The starting design was a nanobody (VHH) directed against the endoribonuclease YoeB from Cyanobacteriota, and it could not be placed on that target with any confidence. All structures and binding outcomes described here were predicted by computation, and none was measured in an assay.

Target sequence: MPKGKKRKNKKQPPSSESNQPSSYSLAPVFHEQFKEDLRWWAANNQKIYDKVFDLIEDILDGDPFTGKGHPEPLKYMNYSGVWSRRIDQEHRIVYRVHNQKIHFLQGRYHY

Starting nanobody sequence: QVQLQESGGGLVQAGESLRLSCAASGGTEGLDALGWFRQAPGKEREFVASIFLFTDSTYAMDFVKGRFTISRDNSKNTLYLQMNSLKPEDTAVYYCAALLLGDGSYSAENAAYWGQGTQVTVSS

Here is the predicted structure of the unmutated complex.
């Protein structure tokens, strides 16, 4: 009976904040587009809704740059701290870690 | 800094369509979104629709959903608002705005730059 937490939740990378591990969490900001996307999933696909909620919790509970959904940085001119988590082949959560907050920007589509 | 110029307003009958345009010059670096607000006489400016600059995702208020569509051209220099099935209550000055969305809201307080506005009048 494998417990994915024991294998998936390896210790944080050695390069992360080793002297003051996540003793404080970044405040979430849920943008209107993200809230609309979440409501759309709740009405149209419960399985994806549950996965999006699981990804939100993963982002908020730990290191926003590692974890479930294959975290990837997105590069935009003039913007830093923008990341994605994969929901499926067509959909991503897009969020930004900026000014001590985690901005949830989009939870549907990507390309 | 970005400069915004609206066009496409006018007088139409209820049920007809208009397409508003907003030319954005001077670049949009550092901005989160472009959007449309409207202001009826004696009312506060109210948010209508926006497009997020990183992802091109769109959001529109329920009172226009299904009737208005926001989009950008290939050059990303022009923002459009296609307005279908217009009603007399859509009568307002429509403003293009460039937004900084630090608090996640689409309020007029988050607009860093405004156009001069274009009048839309819908007669019954």
């Amino acid at each position: 009976m494998p417990k994915g937490k024991k294998r998936k939740n390896k210790k944080q990378p050695p390069s992360s904040e080793s002297n003051q591990p996540s003793s404080y969490s970044l405040a979430p900001v849920f943008h209107e587009q993200f809230k609309e996307d979440l409501r759309w999933w709740a009405a149209n696909n419960q399985k994806i809704y549950d996965k999006v909620f699981d990804l939100i919790e993963d982002i908020l509970d730990g290191d926003p740059f590692t974890g479930k959904g294959h975290p990837e940085p997105l590069k935009y001119m003039n913007y830093s701290g923008v990341w994605s988590r994969r929901i499926d082949q067509e959909h991503r959560i897009v969020y930004r870690v900026h000014n001590q907050k985690i901005h949830f920007l989009q939870g549907r589509y990507h390309y | 800094q970005v400069q915004l110029q609206e066009s496409g307003g006018g007088l139409v009958q209820a049920g007809e369509s208009l397409r508003l345009s907003c030319a954005a010059s001077g670049g949009t670096e550092g901005l989160d979104a472009l959007g449309w607000f409207r202001q009826a006489p004696g009312k506060e400016r109210e948010f209508v629709a926006s497009i997020f600059l990183f992802t091109d995702s769109t959001y529109a208020m329920d009172f226009v959903k299904g009737r208005f569509t926001i989009s950008r051209d290939n050059s990303k220099n022009t923002l459009y608002l296609q307005m279908n099935s217009l009603k007399p209550e859509d009568t307002a000055v429509y403003y293009c705005a460039a937004l900084l969305l630090g608090d996640g809201s689409y309020s007029a307080e988050n607009a860093a730059y405004w156009g001069q506005g274009t009048q839309v009048t819908v007669s019954s």

Residues are numbered sequentially along each chain, not by an antibody scheme. Each variant was made by substitution in the best nanobody so far, called the reference, and was compared with it.

## Variant 1: F54L

The CDR2 substitution F54L raised predicted affinity. The previously unplaced nanobody took up a defined position, with L54 set against target residues Y76, Y79 and V82. A branched aliphatic side chain may have fitted this hydrophobic patch more readily than a rigid phenyl ring. F54L was carried forward.

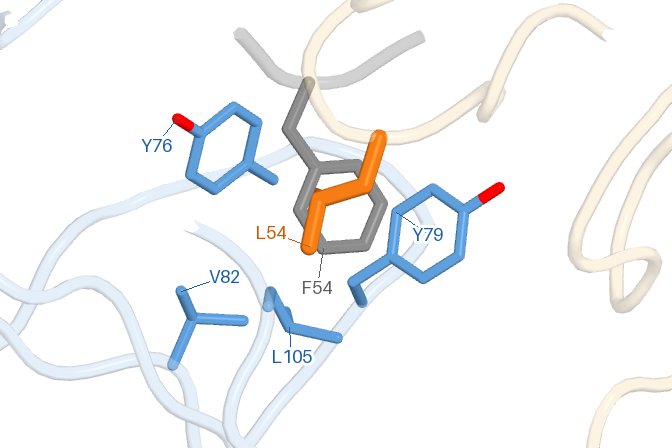
F54L, with the old side chain in gray, the new one in orange, and target residues Y76, Y79, V82 and L105 in blue. Each close-up shows one of several predicted models, with close polar atoms joined by dashes; the discussion ignores those that don't recur across predictions.

## Variant 2: T55I

With T55I, also in CDR2, the nanobody was predicted to bind better. Threonine had only grazed target Q106, whereas isoleucine rested against target L105. Exchanging a hydroxyl for additional hydrocarbon probably extended the nonpolar surface begun by binder L54. This variant became the reference.

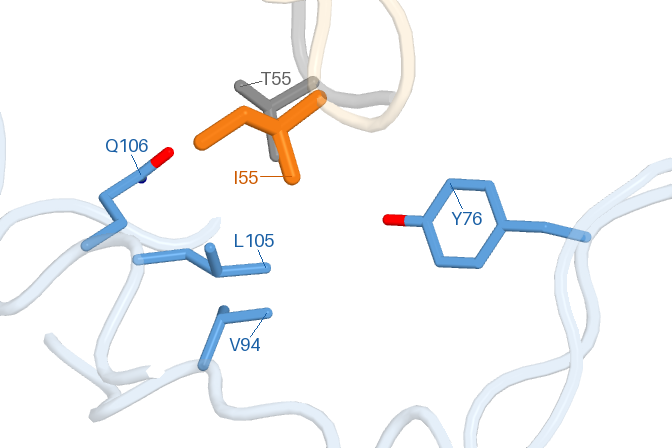
T55I with target residues Y76, V94, L105 and Q106.

## Variant 3: Y59N

Y59N gave a far poorer predicted binder. This CDR2 tyrosine had lain against target E32 and E36, and with asparagine no reliable binding arrangement emerged. The short amide presumably could not replace the broad surface of the ring, and the reference kept Y59.

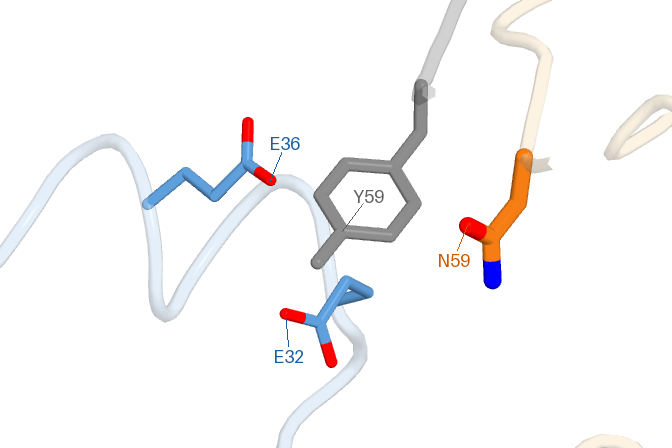
Y59N with target residues E32 and E36.

## Variant 4: L101V/D103P

Predicted affinity fell sharply with the CDR3 pair L101V/D103P. Binder L101 had made only light contact with target H31 and H103, and binder D103 with target V29, yet the variant had no well-defined placement. Valine and proline both restrict the backbone and may have distorted the loop, but their effects could not be separated. Neither was retained.

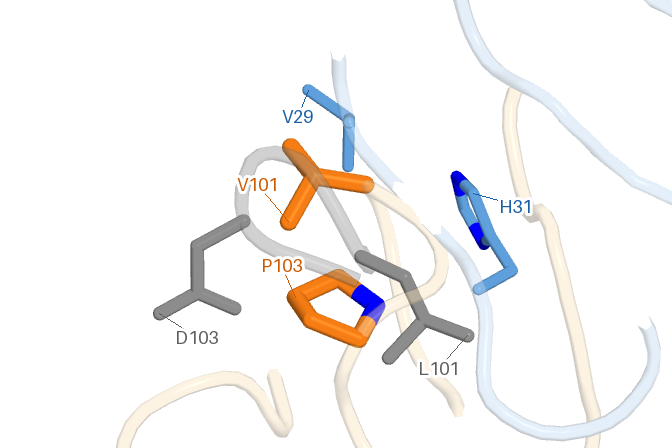
L101V/D103P laid onto the earlier design's pose, with target residues V29 and H31.

## Variant 5: G104M

G104M, in CDR3, was predicted to diminish binding greatly. The glycine had just reached target V29 and H31, and methionine left the nanobody's position uncertain. There may have been no room for a long side chain, or the loop may have needed the flexibility of glycine. The reference was unchanged.

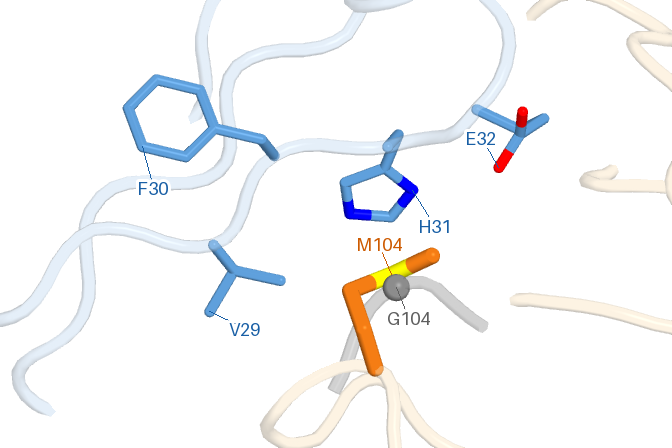
G104M with target residues V29, F30, H31 and E32.

## Variant 6: G102D

G102D, in the same loop, was predicted to boost binding greatly. Glycine had formed a backbone hydrogen bond to target K101. Aspartate preserved that bond and added one to target N99. A short carboxylate is well suited to accepting a hydrogen bond from an amide, and the nearby lysine may also have favored its negative charge. G102D joined F54L and T55I in the reference.

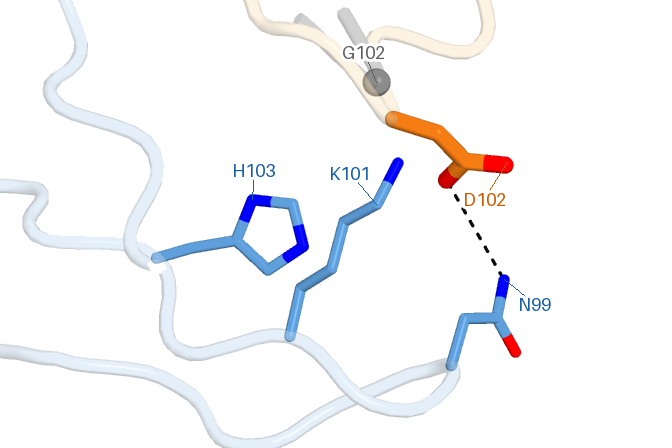
G102D with target residues N99, K101 and H103.

## Variant 7: F52S

The CDR2 substitution F52S lowered predicted affinity. Phenylalanine had pressed against target H31 and L105, while serine made no persistent contact. Elsewhere, binder E29, L54 and I55 lost their contacts with target N78, Y76 and Q33, respectively. Binder L53 and I55 gained contacts with target Y79 and Q106, and binder K65 formed a salt bridge with target E36, but these apparently did not make up for the missing ring. F52 was kept.

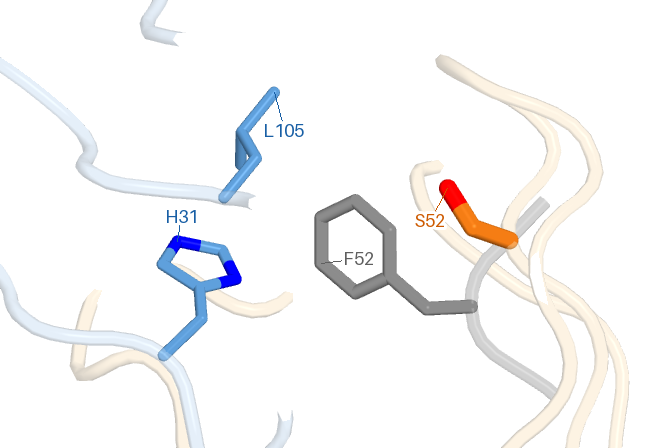
F52S with target residues H31 and L105.

## Variant 8: F52D/L54F

The F52D/L54F variant was predicted to bind far worse. In the reference, F52 had covered target H31 and L105, and L54 had met target Y76, Y79, V82 and L105. The variant could not be positioned reliably. A charge beside nonpolar surface, the return of the larger ring, or both could have been responsible, and the pair was discarded.

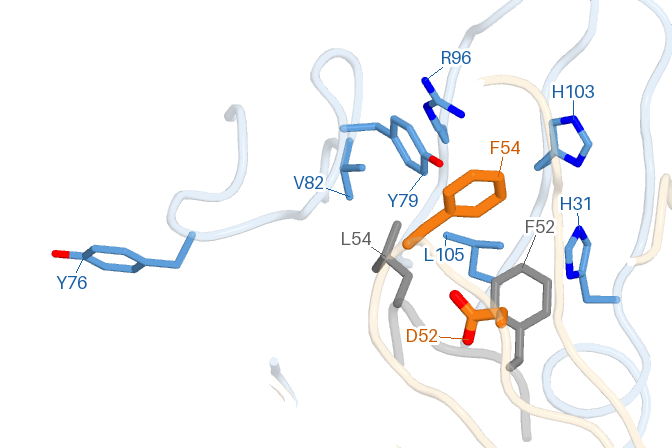
F52D/L54F with target residues H31, Y76, Y79, V82, R96, H103 and L105.

## Variant 9: L54E/S57P

L54E/S57P caused a steep fall in predicted affinity. Binder L54 had occupied the hydrophobic patch around target Y76 and V82, and binder S57 had lain against target Q33, but the variant lacked a convincing placement. Burying a carboxylate is costly and proline could have reshaped CDR2, so either might have contributed. The reference stood.

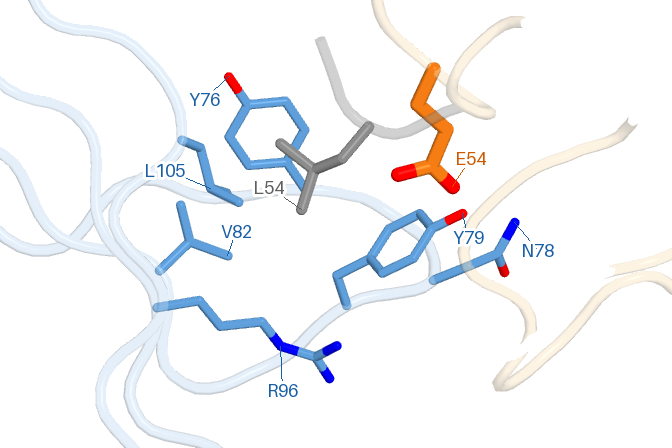
L54E, with the variant laid onto the earlier design's pose, beside target residues Y76, N78, Y79, V82, R96 and L105.

## Variant 10: E29R

E29R, in CDR1, left predicted affinity essentially unchanged. Arginine lay against target N78 just as glutamate had, which suggested that charge mattered little beside this neutral amide. The reference retained E29.

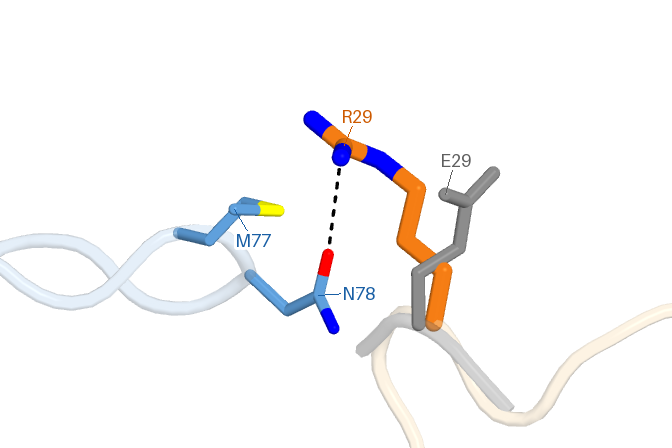
E29R with target residues M77 and N78.

## Variant 11: L53E

The CDR2 substitution L53E produced a much poorer predicted binder. Leucine and glutamate alike only brushed target Y79, so the local contacts did not explain the result. Elsewhere, binder I55 lost its contact with target Q33, while binder Y59 met target E36 and binder K65 formed a salt bridge with it. Leucine may have helped to hold CDR2 in shape, and it was kept.

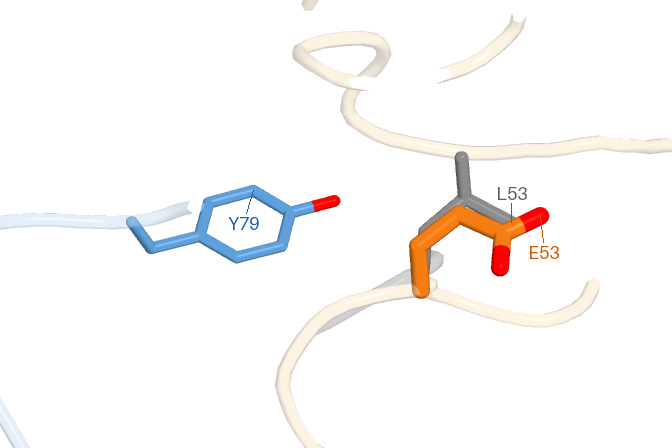
L53E with target residue Y79.

## Variant 12: E29P/Y59F

Predicted affinity rose with E29P/Y59F. Proline touched target N78 more lightly than glutamate had, and phenylalanine maintained the tyrosine's contact with target E32, so no new interaction accounted for the gain. Proline may have stiffened CDR1, or removing the hydroxyl may have made the ring easier to bury. Neither substitution was tested alone, and both entered the reference.

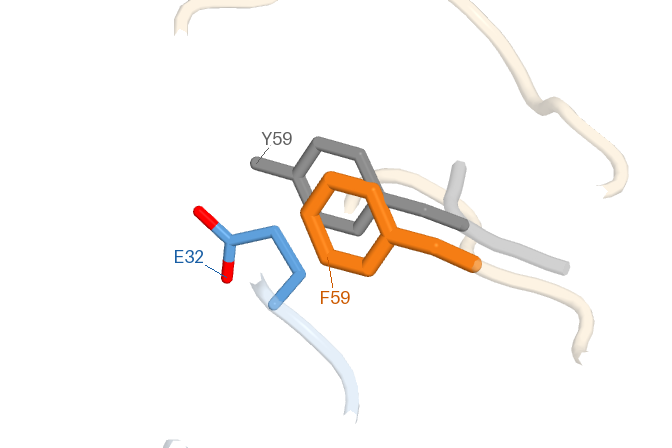
Y59F with target residue E32.

## Variant 13: L101Y

With L101Y, the nanobody was predicted to bind much worse. This CDR3 leucine had only skimmed target H31 and H103, but with tyrosine no dependable arrangement was found. The larger ring may have crowded the interface or the loop itself. The reference kept L101.

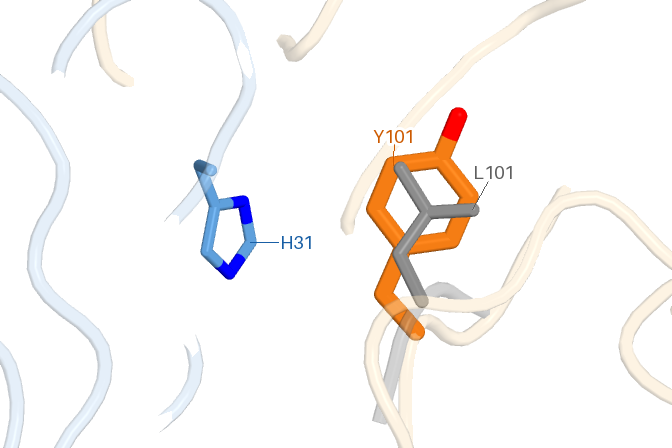
L101Y with target residue H31.

## Variant 14: G30M

G30M, in CDR1, was predicted to diminish binding. Methionine settled against target N78 and Y79, which glycine had scarcely reached, so fuller contact brought no net benefit. A cost in loop conformation may have outweighed the added packing, and the substitution was dropped.

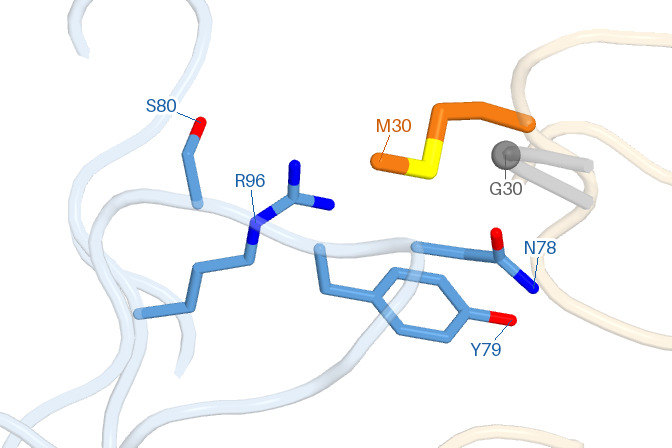
G30M with target residues N78, Y79, S80 and R96.

## Variant 15: F59G

F59G lowered predicted affinity severely. The phenyl ring had rested on target E32, whereas glycine held no lasting contact with the target. Together with Y59N, this suggested that the position needed a large, probably aromatic, side chain. F59 remained in the reference.

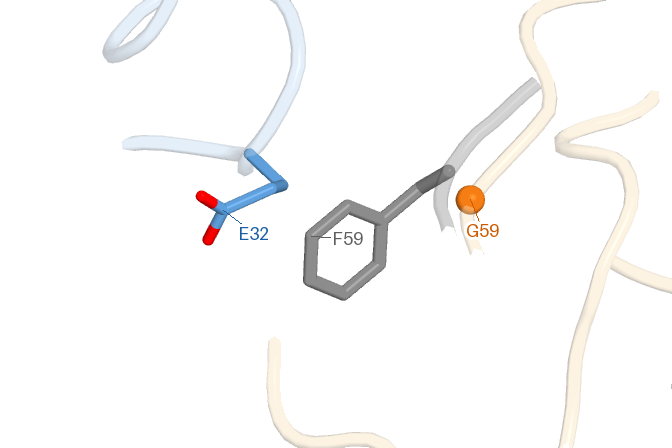
F59G with target residue E32.

## Variant 16: L31S

The CDR1 variant L31S was a far poorer predicted binder. The backbone hydrogen bond to target Y79 was present with either residue, leaving the loss unexplained by target contacts. The leucine side chain may have supported the loop by packing within the nanobody, and it was retained.

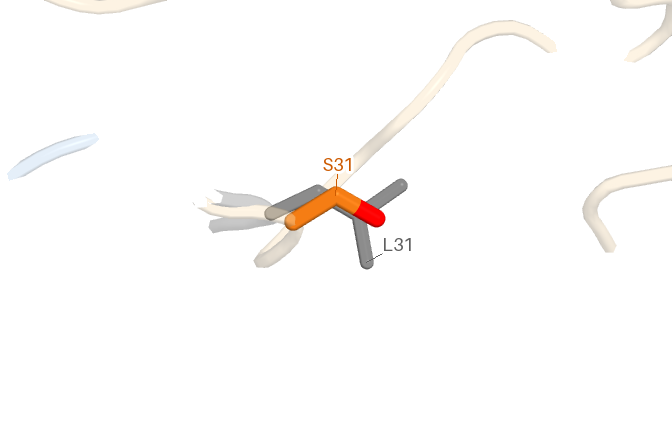
L31S, with the old binder laid onto the new pose and no target residue near enough to be drawn.

## Variant 17: D103E

Predicted affinity fell steeply with D103E in CDR3. Aspartate had made marginal contact with target V29 and K101, and glutamate formed a salt bridge with that lysine, so the contacts alone would have suggested a gain. The shorter side chain may have suited the loop's geometry better. The reference was unchanged.

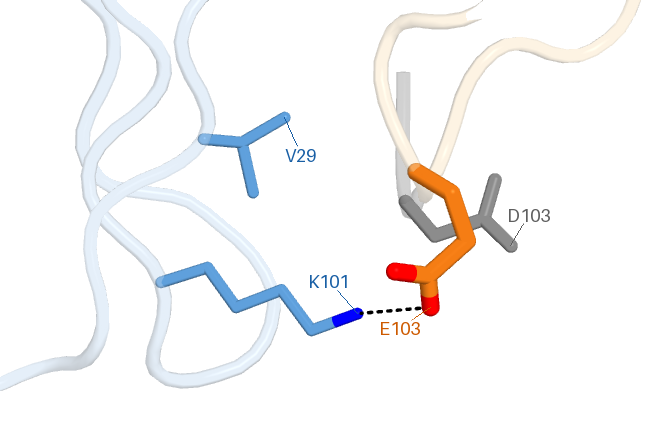
D103E with target residues V29 and K101.

## Variant 18: L54F

L54F, which restored the starting residue, was predicted to diminish binding greatly. Phenylalanine kept the leucine's contacts with target Y76, Y79, V82 and L105 and also reached target R96. Binder D32 and K65 gained salt bridges with target R96 and E36, respectively, and binder I55 met target Y76, but binder I55 and S57 both lost contact with target Q33. The larger ring may have pushed CDR2 into a less favorable position. The result agreed with the first variant, and L54 stayed.

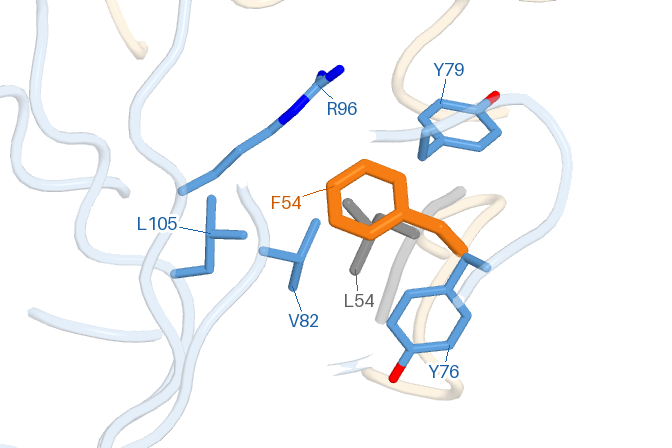
L54F with target residues Y76, Y79, V82, R96 and L105.

## Variant 19: L53V

The L53V variant was predicted to bind worse. Valine, like leucine, made only glancing contact with target Y79, so the contacts offered no explanation. The loss was milder than that seen with glutamate, consistent with a structural role that a smaller hydrophobic residue could partly fill. L53 was kept.

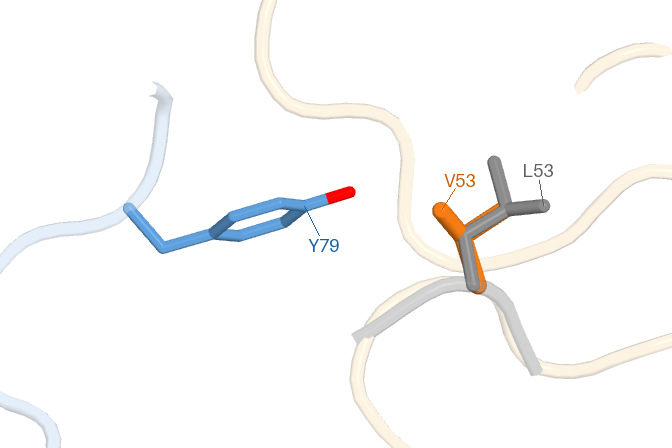
L53V with target residue Y79.

## The final design and the preferences of the target

The best design was variant 12, which carried E29P/F54L/T55I/Y59F/G102D. It was a far better predicted binder than the starting nanobody, and its interface was modelled with confidence.

Final nanobody sequence: QVQLQESGGGLVQAGESLRLSCAASGGTPGLDALGWFRQAPGKEREFVASIFLLIDSTFAMDFVKGRFTISRDNSKNTLYLQMNSLKPEDTAVYYCAALLLDDGSYSAENAAYWGQGTQVTVSS

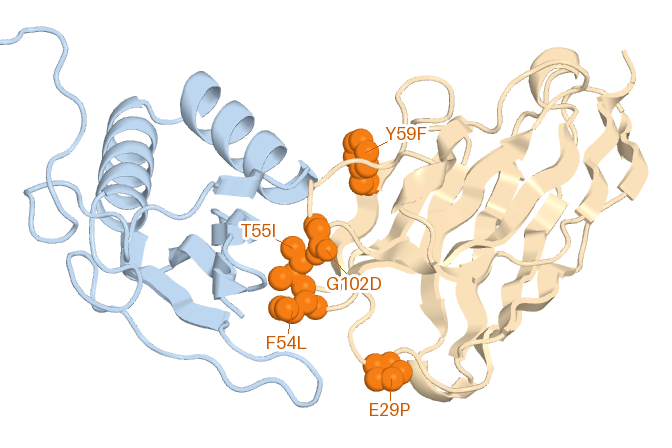
The whole final complex, with the target in pale blue, the binder in pale orange, and the side chains that differ from the start as orange spheres.

CDR2 carried most of the final interface. Binder F52 lay against target H31 and L105, L54 against target Y76, Y79, V82 and L105, and I55 against target Q33 and L105. Binder S57 also met target Q33, while binder F59 and the CDR3 residue Y106 rested on target E32. Backbone hydrogen bonds joined binder L31 to target Y79 and binder D102 to target K101. The bond to target N99 that had appeared with G102D was not among the final contacts.

For this surface of YoeB, the predictions favored a hydrophobic CDR2 with side chains of closely matched size: phenylalanine at binder position 52, leucine over phenylalanine at 54, isoleucine over threonine at 55, and an aromatic ring at 59. In CDR3 they favored aspartate at 102, beside target N99 and K101. Binder position 29 tolerated either charge and, alongside Y59F, proline.

The predictions disfavored small replacements for the rings at binder positions 52 and 59, and methionine in place of G30 or G104. They also favored leaving binder L31, L53, L101 and D103 intact, although those side chains contacted the target little, possibly because they shaped the loops. Additional packing or a new salt bridge did not by itself make a better predicted binder.